# Substitutions in a minibinder against TrmO

A lone asparagine sits between a phenylalanine and a glycine in a loop of the target site, which also takes in several strands. The target is the tRNA (N6-threonylcarbamoyladenosine(37)-N6)-methyltransferase TrmO from Thermoproteaceae.

Target sequence: MARRRAEVARRGAVVEVLPQYEEGLRGIEEFSHVIIIAHLHKHRGRPLVVRPKRIEGAPEVGVFSTDSPDRPNPIGITIARLLKREGRLLYVEGVDLFNGTPVLDIKGFSPKRCPASAAAPWWAD

Starting minibinder, 82 residues: SEIERFVEDLRTRARAAAEEKDEESERRIERYVADVREGLEAAPGPRMVVLDVNGFSPAEVKALMEAALANGYSLLLLYDEN

In silico complex, binder last:
Amino acid sequence: MARRRAEVARRGAVVEVLPQYEEGLRGIEEFSHVIIIAHLHKHRGRPLVVRPKRIEGAPEVGVFSTDSPDRPNPIGITIARLLKREGRLLYVEGVDLFNGTPVLDIKGFSPKRCPASAAAPWWAD
Amino acid sequence: SEIERFVEDLRTRARAAAEEKDEESERRIERYVADVREGLEAAPGPRMVVLDVNGFSPAEVKALMEAALANGYSLLLLYDEN
């Protein structure tokens, strides 16, 4: 098992909140997915224009049109599969973060906040 | 500071739990805690921190988790699903 891009999404994680935050998890187990919001502390580039690297032939575009971690405020959003909750513990999968990454927040992923349909350019990553 | 206390506690517990007390183990622990310090110094306020435990023994993992919780950090324990 070795592959950088294809295999990274297979990492699992156990989230453990402090006891005083346990009540904040009430109801989260009813979601199939959660949003993990992190500060990508290892990514130090701050370009305003980038070329999406995952899409061959992509044009240079503004960084805010991409999910590039090198950006003026390197906040990352991961949508992870929630496998189960046990008290203060959430078992999730599909997380790829560096050791020491500060986690800023966790939210249940609600499809109701998603548009019924959406469009994106062909080069969107 | 809170971060300095946590990093020192993390280091101490990891060293005490280490199965091997050689130069390689010490380098691994020092790099690990340096990454954690860097991340926490970059973000404000109460925190949850990623602890990537791949390559640590069960005893070391327990020690790292205990250090985080004892120092008032929630955690996201990251591992490979091999």

All structures and binding outcomes here come from computation, not measurement. Each design is made from, and compared with, the best one so far, called the template. Target residues are marked as the target's or TrmO's; all others belong to the binder.

## Leu76→Val

What does Leu76→Val do in the binder's second strand? It is predicted to strengthen binding. The starting design has no reliable placement on the target, whereas this one docks with Val76 against TrmO's Val15. Valine's preference for strands may help to set this segment in shape. This design becomes the template.

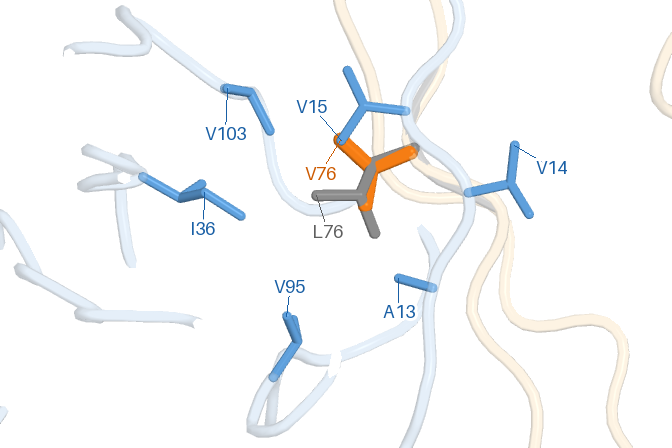
Leu76→Val near TrmO's Val15, Val95 and Val103, with the old side chain gray, the new one orange and target residues blue. Each close-up shows one of several predicted models, with close polar atoms joined by dashes; the description keeps to bonds found in a majority of the models.

## Asp35→Ser + Glu81→Ala

How does the binder fare with Asp35→Ser + Glu81→Ala? Predicted binding is weaker, and the template stays. In the second helix, Asp35 had formed a salt bridge with TrmO's Lys42, while loop residue Glu81 lay near the like-charged Glu93 of the target. The pose becomes uncertain, so losing the bridge may outweigh any relief from repulsion.

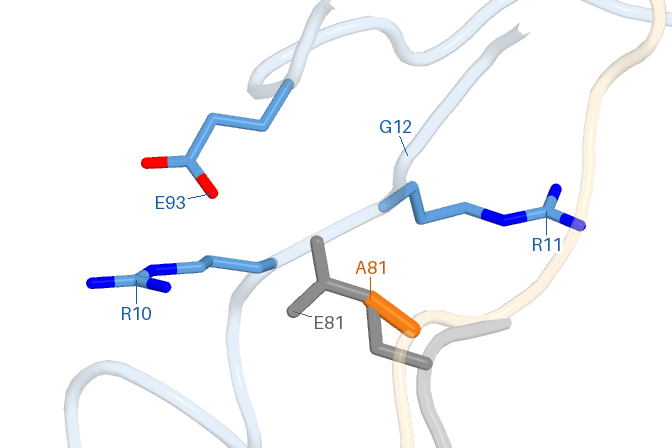
Glu81→Ala beside the target's Arg10, Gly12 and Glu93.

## Ala42→Ser + Tyr79→Phe

What follows when Ala42→Ser + Tyr79→Phe adds one hydroxyl and removes another? The pair is predicted to be harmful and is dropped. Ala42, in the second helix, had grazed TrmO's His39 and His41. Tyr79, in the second strand, had paired backbones with the target's Gly12. No dependable pose remains to show which substitution is responsible.

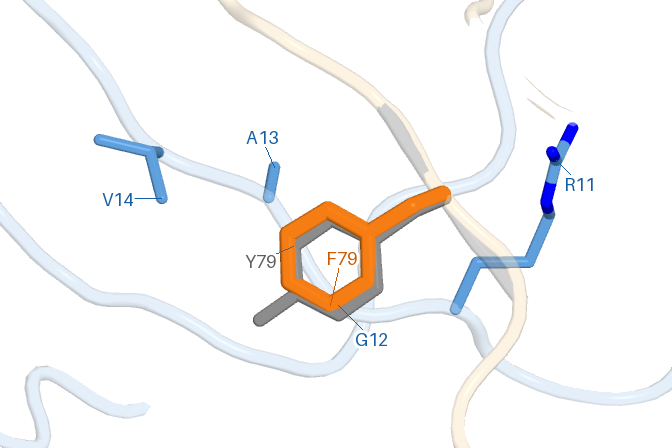
Tyr79→Phe beside the target's Gly12, Ala13 and Val14.

## Tyr32→Leu + Glu38→Leu

What comes of Tyr32→Leu + Glu38→Leu in the second helix? The modelled interface improves greatly, and both are carried forward. Leu32 keeps a backbone hydrogen bond to TrmO's Asn99 but gives up the tyrosine's side-chain contacts there, and Asp35 now lies against that asparagine and hydrogen-bonds to it. Leu38 still rests on the target's His41, without the glutamate's salt bridges to target Lys42 and Arg44. The helix may seat better without the bulky ring, though neither substitution is tested alone.

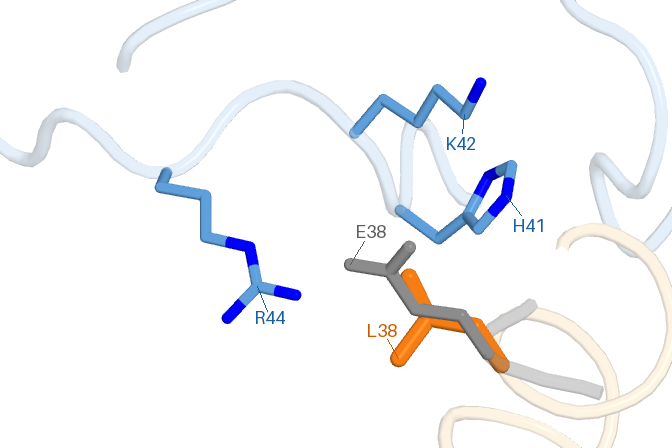
Glu38→Leu with the target's His41, Lys42 and Arg44.

## Leu51→Arg

How does the first strand respond to Leu51→Arg? Predicted binding is much weaker, so leucine stays. Leu51 had only brushed TrmO's Asn99, which hardly explains why the variant has no settled pose. A long, charged side chain may disturb the binder's own packing.

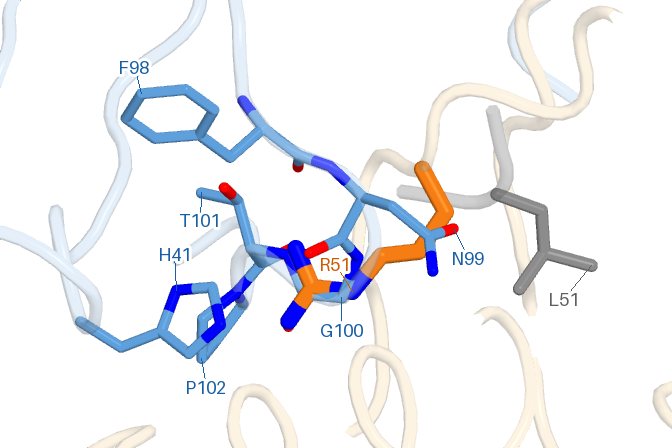
Leu51→Arg, laid onto the earlier pose, near the target's Phe98, Asn99 and Gly100.

## Arg31→Lys + Leu78→Asp

Where does Arg31→Lys + Leu78→Asp lead? It is predicted to weaken binding sharply and is discarded. Arg31, in the second helix, had scarcely reached TrmO's Asn99, but Leu78, in the second strand, had nestled against target Arg11 and Val95. A carboxylate in that partly nonpolar spot is the likelier reason that docking becomes unreliable.

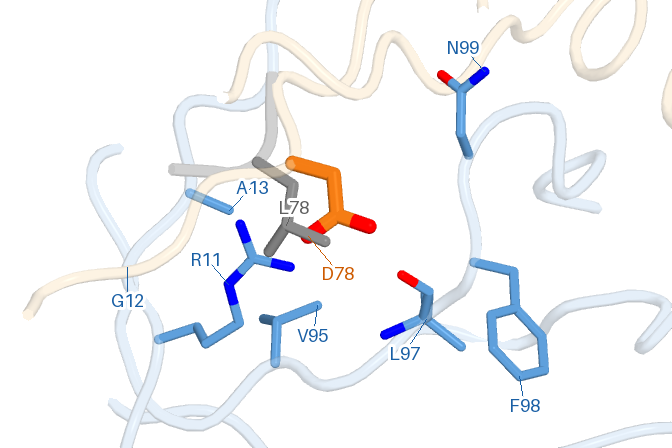
Leu78→Asp, overlaid on the earlier pose, with the target's Arg11, Val95 and Leu97.

## Leu78→Phe

What about Leu78→Phe at the same position? The modelled interface deteriorates markedly, and the template keeps leucine. The ring retains contact with TrmO's Arg11 and Val95 and also reaches its Ala13, Asp96 and Leu97. However, neighboring Tyr79 loses its backbone hydrogen bond with target Gly12. The extra bulk may pry the strands apart, so more contact need not mean a better fit.

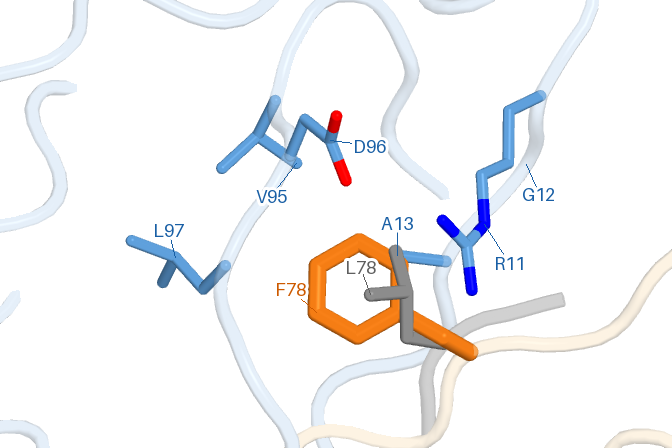
Leu78→Phe among the target's Arg11, Ala13, Val95 and Leu97.

## Asp35→Leu + Leu75→Asn

What is the effect of Asp35→Leu + Leu75→Asn? The combination is predicted to be very harmful and is not kept. Leucine cannot reproduce Asp35's salt bridge to TrmO's Lys42 or its hydrogen bond to target Asn99. Leu75 had paired backbones with the target's Glu16, and asparagine may support that strand poorly. Either could account for the uncertain placement.

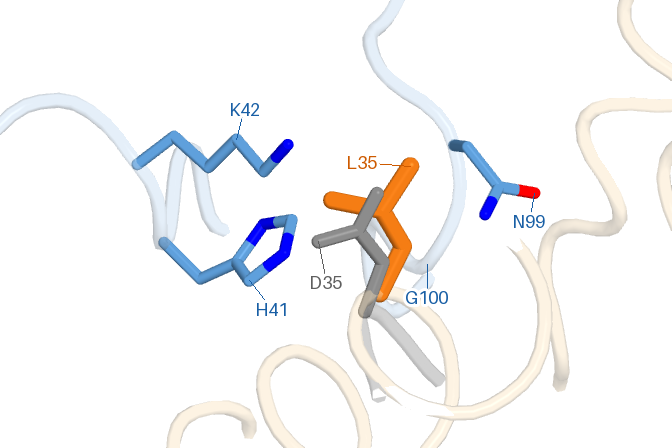
Asp35→Leu, placed on the earlier pose, near the target's Lys42 and Asn99.

## Glu30→Asn + Met65→Arg + Tyr79→Phe

How does Glu30→Asn + Met65→Arg + Tyr79→Phe compare with the template? Predicted binding is stronger, and all three are adopted. In the third helix, Met65 had only skimmed TrmO's Glu16, whereas Arg65 forms a salt bridge with it. Phe79 keeps the tyrosine's contacts with target Gly12 and Ala13 and adds target Val14. Position 30, in the second helix, has no lasting target contact before or after. The new charge pair is a plausible contributor, but its share is not isolated.

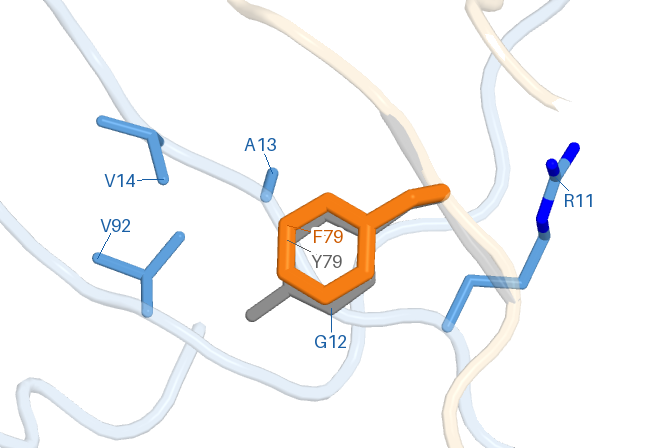
Tyr79→Phe alongside the target's Gly12, Ala13, Val14 and Val92.

## Asp35→Ser + Leu38→Glu + Glu81→Ala

What happens with Asp35→Ser + Leu38→Glu + Glu81→Ala? The modelled interface deteriorates, leaving the template unchanged. Glu38 regains salt bridges to TrmO's Lys42 and Arg44, but position 35 loses its own bridge, and both it and Leu32 lose hydrogen bonds to target Asn99. Ala81 hardly reaches the target's Gly12, where glutamate had rested. The restored bridges apparently do not cover these losses.

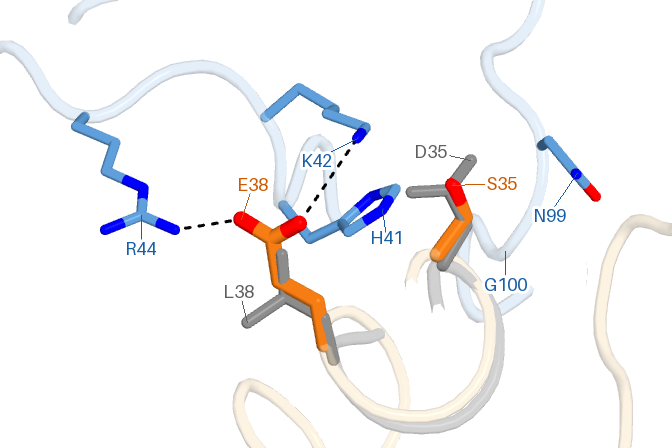
Asp35→Ser + Leu38→Glu with the target's His41, Lys42, Arg44 and Asn99.

## Leu40→Gly + Gly72→Tyr

What does Leu40→Gly + Gly72→Tyr do? It is predicted to weaken binding greatly and is set aside. Leu40 had lightly touched TrmO's Gly100 and Pro102, and Gly72 its Leu18, too little to explain the loss of a clear pose. Glycine may destabilize the second helix, or tyrosine may strain the loop at position 72.

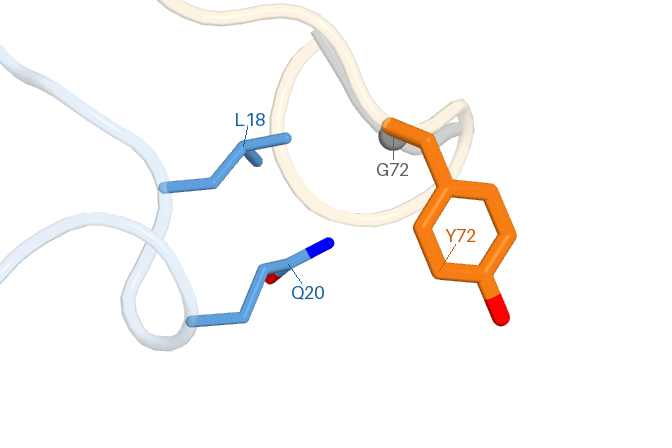
Gly72→Tyr near the target's Leu18 and Gln20.

## Val49→Ser + Arg65→Ala + Glu81→Leu

How does Val49→Ser + Arg65→Ala + Glu81→Leu turn out? Predicted binding is far weaker, and none is retained. Ser49 loosens the first strand's contact with TrmO's Gly100, Ala65 cannot bridge to target Glu16, and Leu32 loses its bond to target Asn99. Leu81 gains a backbone hydrogen bond with the target's Arg10 and wider packing nearby, seemingly too little to compensate.

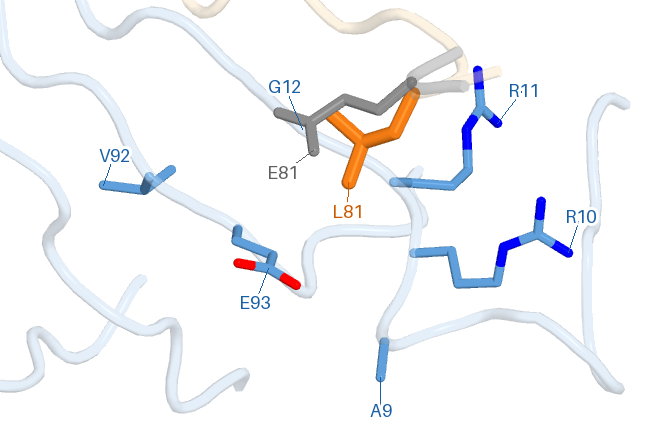
Glu81→Leu among the target's Arg10, Arg11, Gly12 and Glu93.

## Asp35→Ser

What does Asp35→Ser do by itself? It is predicted to be harmful, so aspartate remains. Ser35 hydrogen-bonds to TrmO's Lys42 and, through its backbone, to target His41. Yet the salt bridge is gone, as are the hydrogen bonds from positions 35 and 32 to target Asn99. This suggests that a carboxylate serves the lysine and asparagine together better than a hydroxyl can.

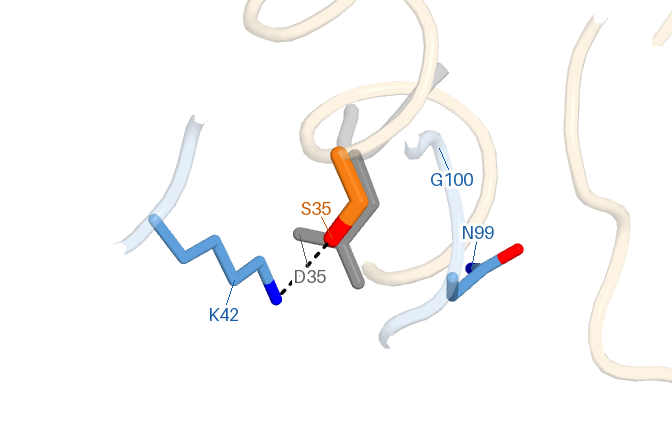
Asp35→Ser beside the target's Lys42, Asn99 and Gly100.

## Val49→Asp + Leu75→Phe + Glu81→Ser

What results from Val49→Asp + Leu75→Phe + Glu81→Ser? The modelled interface deteriorates severely, and the template stands. Val49 had rested on TrmO's Gly100, Leu75 had paired with its Glu16, and Glu81 had touched its Gly12. The variant finds no convincing pose, perhaps because aspartate suits neither the first strand nor its close packing, though the other substitutions may contribute.

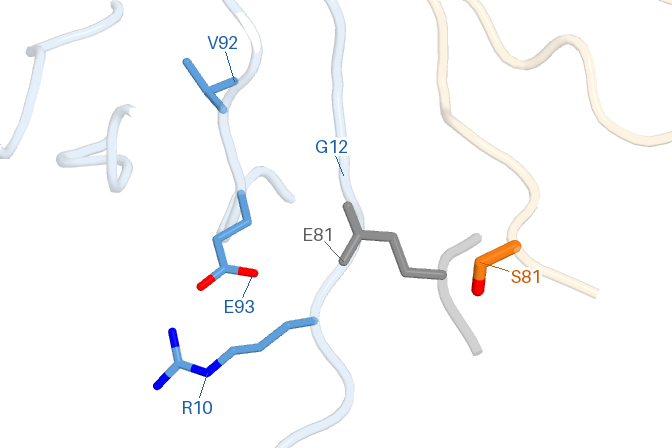
Glu81→Ser, superposed on the earlier pose, near the target's Arg10, Gly12 and Glu93.

## Asp35→Leu + Ser74→Gly + Leu75→Ile

How does the binder take Asp35→Leu + Ser74→Gly + Leu75→Ile? Predicted binding is much weaker, and the set is dropped. Asp35's polar group is removed again. Ser74 had touched TrmO's Val17 and hydrogen-bonded to the backbone of its Leu18, beside the pairing of Leu75 with target Glu16. Glycine lacks that hydroxyl and may loosen the strand, but with docking uncertain the causes cannot be separated.

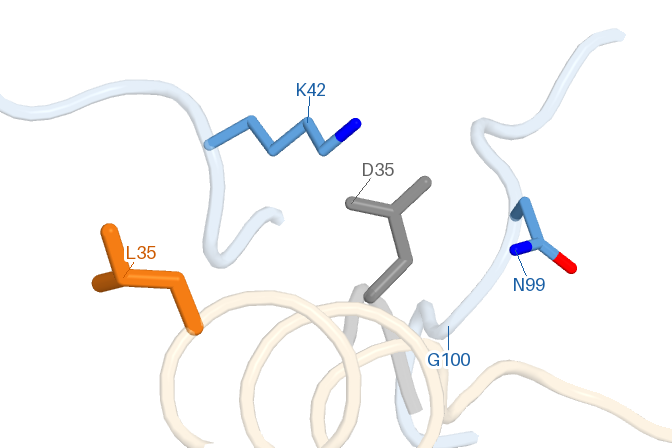
Asp35→Leu, laid onto the earlier pose, with the target's Lys42, Asn99 and Gly100.

## Leu40→Lys + Leu69→Met + Leu77→His

What comes of replacing three leucines through Leu40→Lys + Leu69→Met + Leu77→His? The trio is predicted to be highly harmful, so the leucines stay. Leu40 had grazed TrmO's Gly100 and Pro102, Leu69 in the third helix had leaned on its Pro19, and Leu77 had paired backbones with its Val14. No trustworthy pose emerges, possibly because lysine and histidine upset the binder's hydrophobic packing.

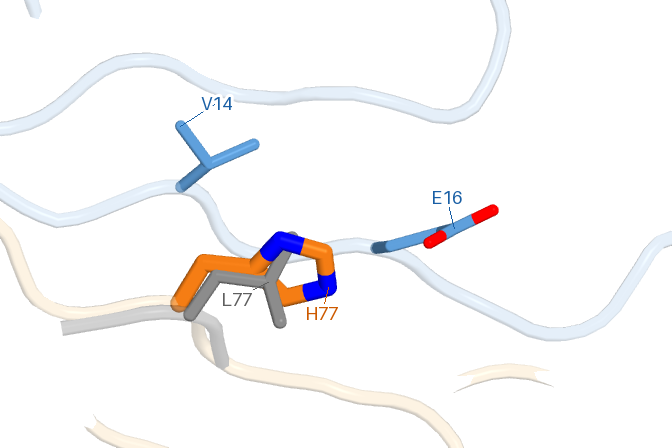
Leu77→His near the target's Val14 and Glu16.

## Ala43→Phe + Pro46→Val

What does Ala43→Phe + Pro46→Val do in the loop before the first strand? It is predicted to strengthen binding, and both enter the template. Phe43 keeps alanine's contacts with TrmO's His39 and Pro102 and extends to its Leu104. Val46 lies against target Pro102, whereas proline had met target Val103 and Leu104. Together they may cover this largely nonpolar patch more fully.

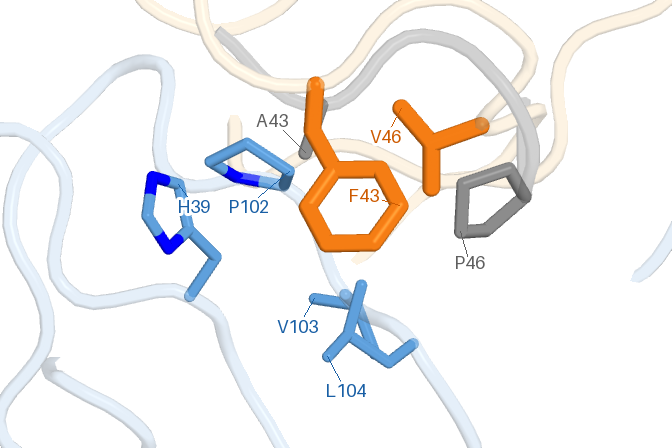
Ala43→Phe + Pro46→Val with the target's His39, Pro102, Val103 and Leu104.

## Asp35→Tyr + Leu78→Tyr

How does Asp35→Tyr + Leu78→Tyr fare? Predicted binding is weaker, and neither is kept. Tyr78 packs more widely than leucine and hydrogen-bonds to the backbone of TrmO's Val95, Asp96 and Leu97, but Asp80 loses its salt bridge with target Arg11. Tyr35 still touches target Asn99, yet the hydrogen bonds to it from positions 35 and 32 disappear, along with the bridge to target Lys42. These losses seem to outweigh the gains.

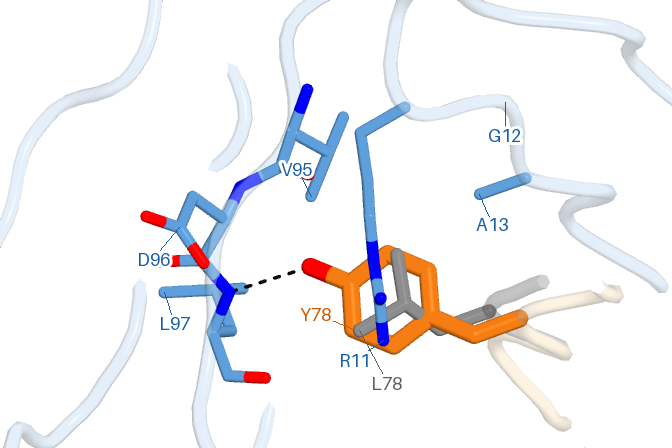
Leu78→Tyr among the target's Arg11, Val95, Asp96 and Leu97.

## What the predictions favor

The best design overall is the template formed with Ala43→Phe + Pro46→Val. It also carries Glu30→Asn, Tyr32→Leu, Glu38→Leu, Met65→Arg, Leu76→Val and Tyr79→Phe. Its interface is confidently modelled, and its predicted binding is far stronger than that of the start.

Final sequence: SEIERFVEDLRTRARAAAEEKDEESERRINRLVADVRLGLEAFPGVRMVVLDVNGFSPAEVKALREAALANGYSLVLLFDEN

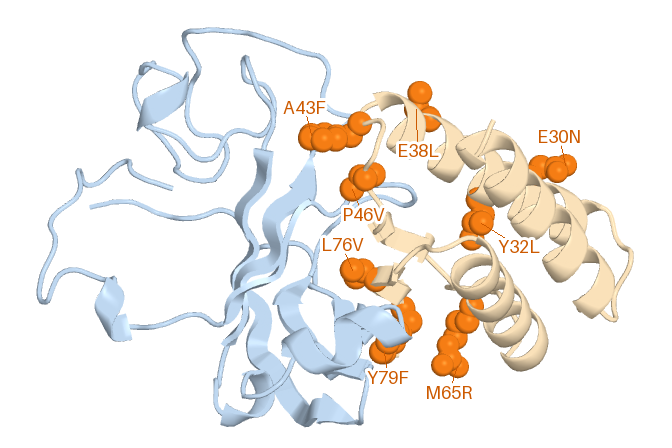
The whole final complex, with the target pale blue, the binder pale orange and side chains that differ from the start as orange spheres.

The predictions favor a binder that pairs two strands with TrmO's backbone. Leu75, Leu77 and Phe79 bond to the target's Glu16, Val14 and Gly12, while Met48 and Val50 bond to its Val103, Gly100 and Thr101. Moderately sized nonpolar side chains suit these strands, notably valine at 76 and leucine at 78. An aromatic ring is accommodated at 43, alongside Val46, over the patch around target Pro102.

Around this center, the favored polar groups have matching partners: Asp35 with TrmO's Lys42 and Asn99, Arg65 with its Glu16, and Asp52 and Asp80 with its Arg11. The predictions argue against replacing Asp35, placing a ring at 78 or putting arginine at 51. Less certainly, since these came in combinations, they disfavor polar side chains at 49, 75, 77 and 78, and glycine or lysine at 40.